Substitutions in a minibinder against beta-transducin repeat containing protein-3

The target, beta-transducin repeat containing protein-3 (possibly a single domain of it): MLRSSIGYDILGDEVWNTSTCEFVRTLNGHRRGIACLQYRDRLVVSGSSDNTIRLWDIECGACLRILEGHEELVRCIRFDNKRIVSGAYDGKIKVWDLQAALDPRAPAGTLCLRTLMEHTGRVFRSSLTNFK

The starting minibinder, 85 residues long: GEEELMEALARFFRNYLEAIAKSVENGDMSLMEALISIEAALNALNEAPGEKGREIKEDFLRRAIERLDFSESQIEELKEIAAEN

Here is the predicted structure of the unmutated complex.
Amino acid sequence: MLRSSIGYDILGDEVWNTSTCEFVRTLNGHRRGIACLQYRDRLVVSGSSDNTIRLWDIECGACLRILEGHEELVRCIRFDNKRIVSGAYDGKIKVWDLQAALDPRAPAGTLCLRTLMEHTGRVFRSSLTNFK
Amino acid sequence: GEEELMEALARFFRNYLEAIAKSVENGDMSLMEALISIEAALNALNEAPGEKGREIKEDFLRRAIERLDFSESQIEELKEIAAEN
Repeated sequence: MLRSSIGYDILGDEVWNTSTCEFVRTLNGHRRGIACLQYRDRLVVSGSSDNTIRLWDIECGACLRILEGHEELVRCIRFDNKRIVSGAYDGKIKVWDLQAALDPRAPAGTLCLRTLMEHTGRVFRSSLTNFK
Repeated sequence: GEEELMEALARFFRNYLEAIAKSVENGDMSLMEALISIEAALNALNEAPGEKGREIKEDFLRRAIERLDFSESQIEELKEIAAEN
């Protein structure tokens, strides 16, 4: 184990590496597994069985944004510099504005740009290619 | 640059695994939910470039098998996913 304690918080709990502790607390709060993941550059985007999408800074592990709107488990996700595309178990595909999602001042209701239904009713990672 | 990003990637997924393992130990996540989360990570790591990407993926898989009490068939599934690249 290469982690190390760097102190204690106000409640007396031991604080490990700052990014490690913050990531652990955030994941534990959801109580559900992560069904899909993609990384690119400094950004990780995850889709969860709690129906949310989370954006993470890869360097520090901080959760940058939570995207809500899917009504079923998010099973696949892809993103580029402009858009996040996510597919859920109910066959819905959502396209999100990545730059707005990274801006904490952007209202949550403006982040989802489109909602589509996959032709077969099931969404795979390959179903998410070529959205512009 | 890219070497720094690969080091951050390795650190991120090591922390990801630790969070999953602690969640299972605390009863906040089932072993099946952990399996799904490990599979998601392996699929992401299959896209990591070069020899360093393969090393990160293999280290992640080894640690996952060591930290979590997966069955033989579950371990086989994880190895199959890791081998897709």

The site centred on the target's I34 to Y39, a largely nonpolar stretch running from a loop into a strand. The binder's helix 2 lay along it, while helix 1 reached both this stretch and nearby target residues such as V44, W56 and I58. Every structure and outcome described here was predicted by computer, and none was measured. Each mutant was made from the best design so far, the incumbent, and compared with it. All substitutions were in the binder.

Mutant 1. S37W replaced a helix 2 serine that hydrogen-bonded to the backbone of target I34. The modelled interaction became far weaker. The tryptophan rested against target L27 and G33 without that bond, and contacts along helix 1 shifted. Probably a large ring could not fit where a small hydroxyl had approached the target's main chain.

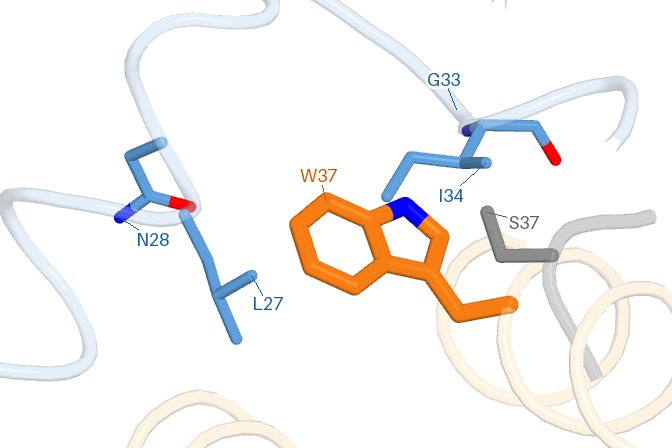
S37W with target L27, G33 and I34, showing the old side chain in gray, the new one in orange and target residues in blue. Here and below, any dashes link polar atoms that lie close in one sampled model; a bond that most other predictions lack is treated as absent in the text.

Mutant 2. L9I altered a helix 1 leucine lying against target Y39 and I58. The predicted interaction was essentially unchanged, and the substitution was not kept. Isoleucine met the same partners, suggesting that this patch accepted either branching pattern in a nonpolar side chain of this size.

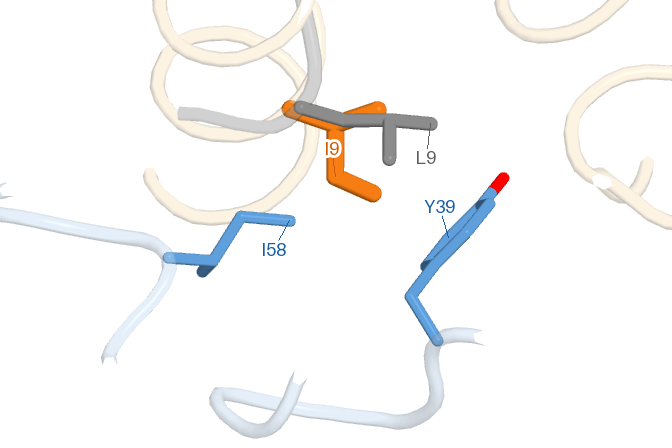
L9I beside target Y39 and I58.

Mutant 3. A19V, S37T and A40F came together. On helix 1, A19 had touched target V24 and L27; on helix 2, S37 had bonded to the target's I34 backbone and A40 had sat against target C36. The result was a much weaker modelled interaction, with no reliable placement of the binder. Crowding was plausible, since every side chain grew, but no single substitution could be blamed.

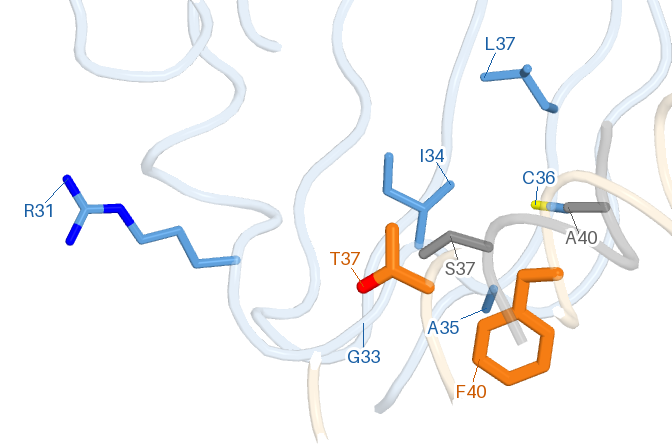
A40F and S37T near target G33, I34, A35 and C36.

Mutant 4. Y16L, E33N and P49F changed a helix 1 tyrosine that contacted target F23, I34 and L37, a helix 2 glutamate that grazed target R31 to G33, and a loop proline that brushed target Y39. The modelled interaction weakened. L16 retained only target F23, N33 met target R32 and hydrogen-bonded to the R31 backbone, and F49 found no lasting partner. Losing the tyrosine's broad nonpolar surface may have outweighed the new bond.

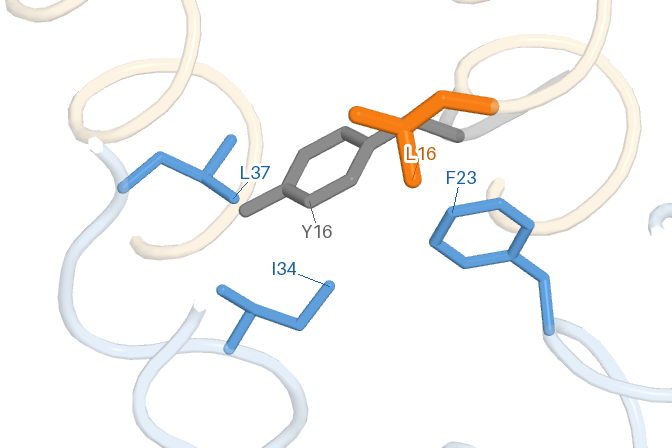
Y16L with target F23, I34 and L37.

Mutant 5. L78I changed a helix 4 leucine that had no regular contact with the target. Predicted binding stayed about level, and the starting design remained the incumbent. The isoleucine also lay away from the interface, which probably explained the indifference.

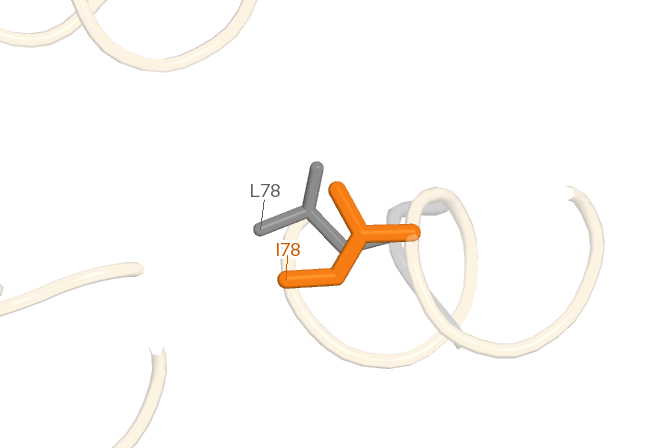
L78I, with no target residue near enough to draw.

Mutant 6. Y16I, I36W and S37Y replaced the tyrosine covering target F23, I34 and L37, a helix 2 isoleucine on target A35, and the serine bonded to target I34. The modelled interaction weakened sharply, and no dependable binding arrangement emerged. Adjacent aromatic rings might have held helix 2 off the target, although removing Y16 could also have contributed.

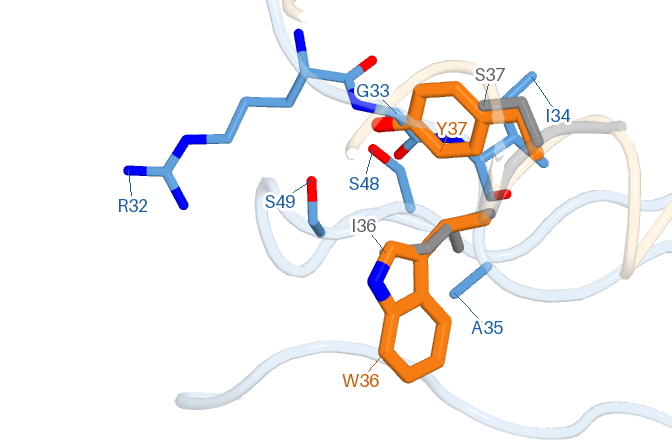
S37Y and I36W overlaid on the earlier design's pose, near target G33, I34, A35 and S49.

Mutant 7. L5H and K22W on helix 1 were combined with A44E on helix 2. L5 had leaned on target D41, K22 had skimmed target V24, and A44 had rested on target L37. Modelled binding was much weaker. Yet H5 hydrogen-bonded to the target's D41 backbone, W22 reached target I6 and V24, and E44 formed a salt bridge with target R125 and a hydrogen bond to the Y39 backbone. These contacts did not explain the loss; one possibility was the cost of stripping water from a carboxylate pressed against the strand.

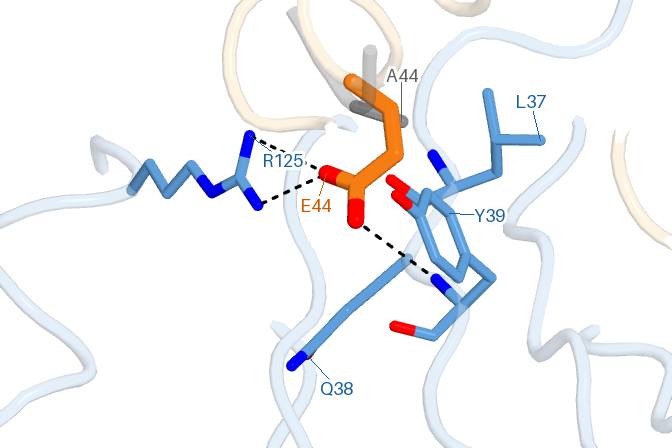
A44E among target L37, Q38, Y39 and R125.

Mutant 8. R11Y, I20L and A40I changed helix 1 residues in marginal contact with target E59 and L27, respectively, and the alanine on target C36. A far weaker interaction was predicted, and the binder's position became uncertain. As in mutant 3, extra bulk at position 40 was a reasonable suspect, though it was not tested alone.

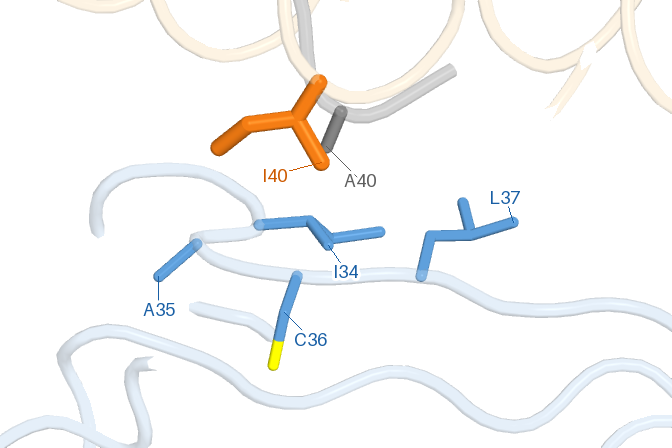
A40I beside target I34, A35, C36 and L37.

Mutant 9. D28N, S30P and A48H all fell in binder loops. D28 had grazed target R31, S30 had lacked a consistent partner, and A48 had touched target Y39. The modelled interaction grew stronger, and this mutant became the incumbent. H48 lay against target Y39 and hydrogen-bonded to its backbone, while the binder's N28 and P30 made only glancing contacts around target R31. Binder E33 also gained a bond to the target's G33 backbone. The histidine may have secured one end of helix 2 and the proline stiffened the other, but their contributions could not be separated.

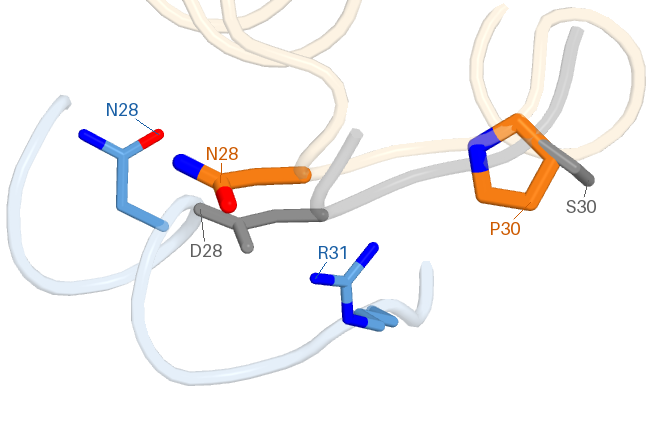
D28N and S30P near the target's N28 and R31.

Mutant 10. F13Y, A40L and E47Q replaced a helix 1 phenylalanine on target L37 and Y39, the alanine on target C36, and a helix 2 glutamate salt-bridged to target R125. The computed interaction was far weaker. The binder docked differently, with Y13 at target D9 and L11, L40 over target I34, C36 and L37, and Q47 bonded to target Y39. Leucine may have been too large for the original arrangement, though the added hydroxyl and lost charge were also candidates.

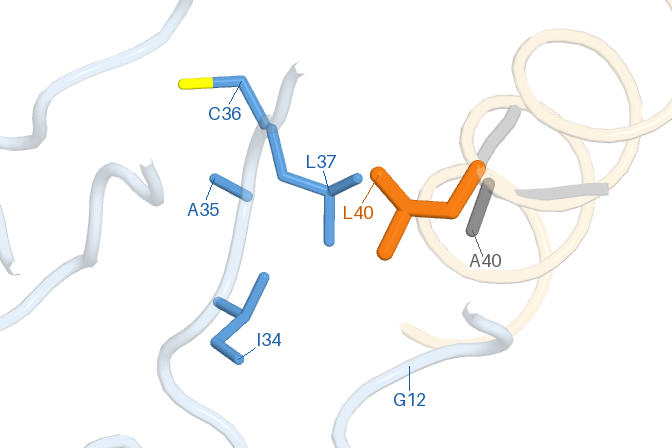
A40L with target I34, C36 and L37, the old binder superimposed on the new pose.

Mutant 11. F12Y added a hydroxyl to the helix 1 ring nestled among target F23, V44, W56 and I58. This weakened the modelled interaction. Of those partners, the tyrosine kept only V44 and I58. Its hydroxyl probably suited the greasy pocket poorly, since burying a polar group without a hydrogen bond is costly.

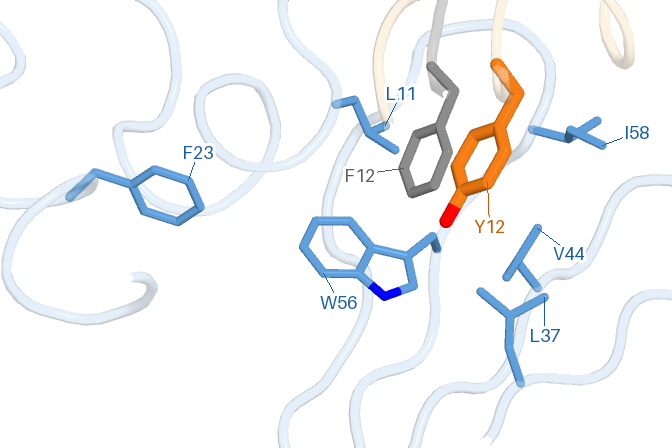
F12Y among target F23, V44, W56 and I58.

Mutant 12. L9I, A19S and K22R all lay on helix 1. L9 had contacted target Y39 and I58, A19 had met target V24 and L27, and K22 had no persistent partner. Predicted binding strengthened, and all three substitutions passed into the new incumbent. I9 kept the leucine's contacts, while neither S19 nor R22 engaged the target consistently, so the contacts left the gain unexplained.

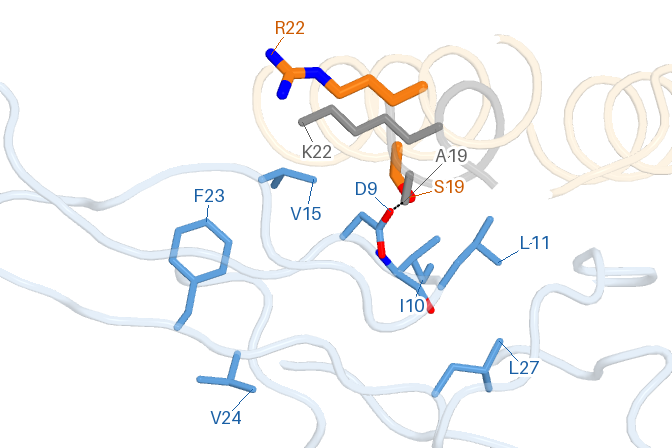
A19S and K22R with target L11, F23, V24 and L27.

Mutant 13. R11K, S19R and H48I changed an arginine that brushed target E59, a serine without a regular partner, and the histidine bonded to the target's Y39 backbone. The modelled interaction became much weaker. K11 made no lasting contact, R19 reached target L11, and I48 still touched target Y39 but without the hydrogen bond. Losing that bond, which an isoleucine side chain cannot make, or accommodating the long R19 might have been responsible.

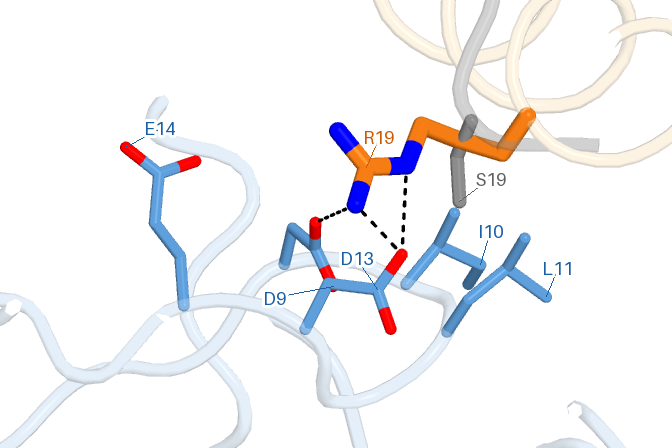
S19R near target D9, I10, L11 and E14.

Mutant 14. E33Q neutralized a glutamate that formed a salt bridge with target R32 and a hydrogen bond to the G33 backbone. The strength of the modelled interaction hardly moved, and the incumbent stayed. Glutamine simply rested on target G33. The lost polar contacts were perhaps worth little because water competed for them.

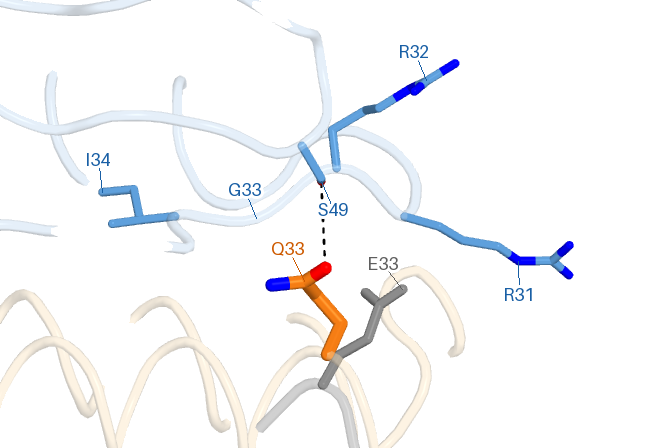
E33Q with target R32, G33 and S49.

Mutant 15. Y16M, N28K and E47L replaced the tyrosine on target I34 and L37, a loop asparagine then lacking a stable contact, and the glutamate paired with target R125. A weaker interaction was predicted. M16 held on to target I34 alone, K28 and L47 had no consistent partners, and the hydrogen bond from binder H48 moved off the backbone of target Y39. Reduced coverage of target L37, as in mutant 4, or the missing salt bridge could have accounted for the decline.

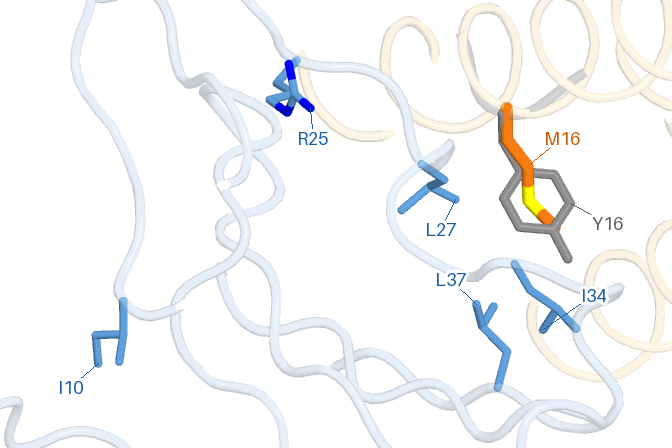
Y16M near target L27, I34 and L37.

Mutant 16. I36M exchanged the helix 2 isoleucine that sat on target A35. The modelled interaction got stronger, making this the incumbent. Methionine extended across target G33, I34 and A35, and binder E33 gained a hydrogen bond to target S49. A flexible, unbranched chain probably followed this surface better than the branched isoleucine had.

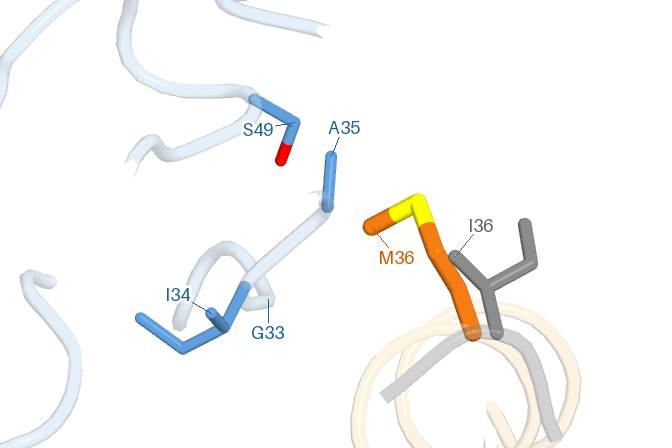
I36M with target G33, I34, A35 and S49.

Mutant 17. A44G removed the methyl group lying against target L37 and Y39. Computed binding weakened. Glycine made only faint contact with either residue, suggesting that the methyl had filled a useful space, although glycine may also have loosened the helix.

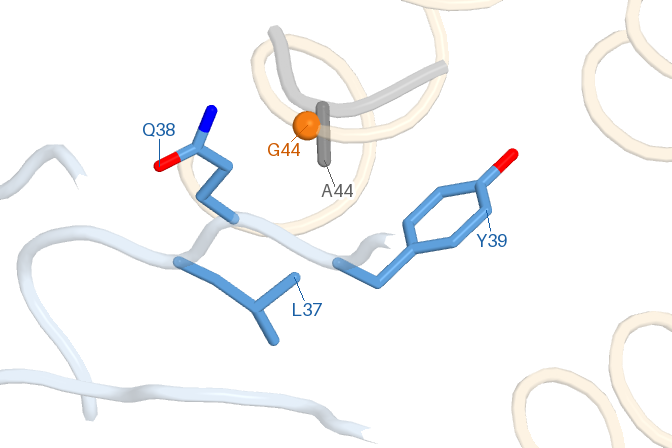
A44G beside target L37, Q38 and Y39.

Mutant 18. M36S, S37T and H48Y changed the methionine spanning target G33 to A35 and the residues bonded to the backbones of target I34 and Y39. The modelled interaction was far weaker, leaving no trustworthy arrangement from which to read contacts. Lost nonpolar surface and disturbed backbone bonds were both plausible causes.

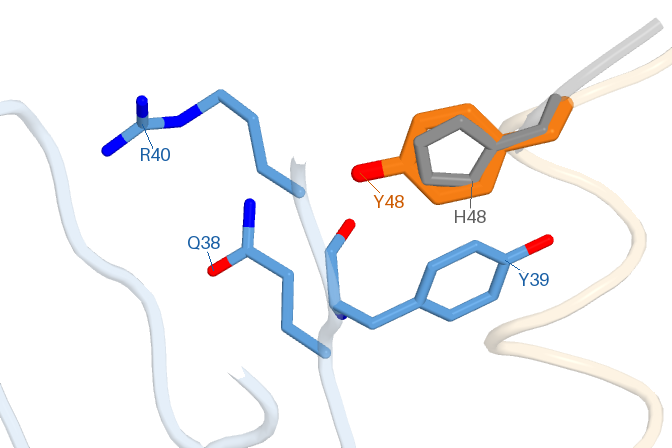
H48Y overlaid on the earlier design's pose, with target Q38, Y39 and R40.

The best design overall was mutant 16, which carried L9I, A19S, K22R, D28N, S30P, I36M and A48H. Its interface was predicted with confidence, and its modelled interaction was far stronger than that of the starting design.

Its sequence: GEEELMEAIARFFRNYLESIARSVENGNMPLMEALMSIEAALNALNEHPGEKGREIKEDFLRRAIERLDFSESQIEELKEIAAEN

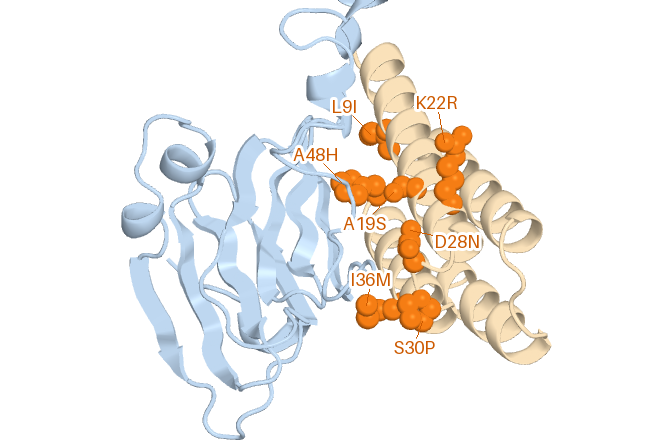
The whole final complex, with the target in pale blue, the binder in pale orange and side chains that differ from the start as orange spheres.

Against this target, the predictions favored nonpolar side chains on the binder's helix 1: leucine or isoleucine at 9 against target Y39 and I58, and phenylalanine rather than tyrosine at 12 against target V44 and I58. The aromatic F13 and Y16 covered target L37 and appeared worth keeping, though they were only changed alongside other residues.

Along helix 2 and the following loop, the predictions favored a close fit to the target's main chain. That meant flexible methionine at 36, serine at 37 bonding to the target's I34 backbone, alanine at 40 and 44, and histidine at 48 bonding to the target's Y39 backbone. Single substitutions argued against tyrosine at 12, tryptophan at 37 and glycine at 44. Combined substitutions suggested, less firmly, avoiding bulk at 40, glutamate at 44 and the loss of histidine at 48.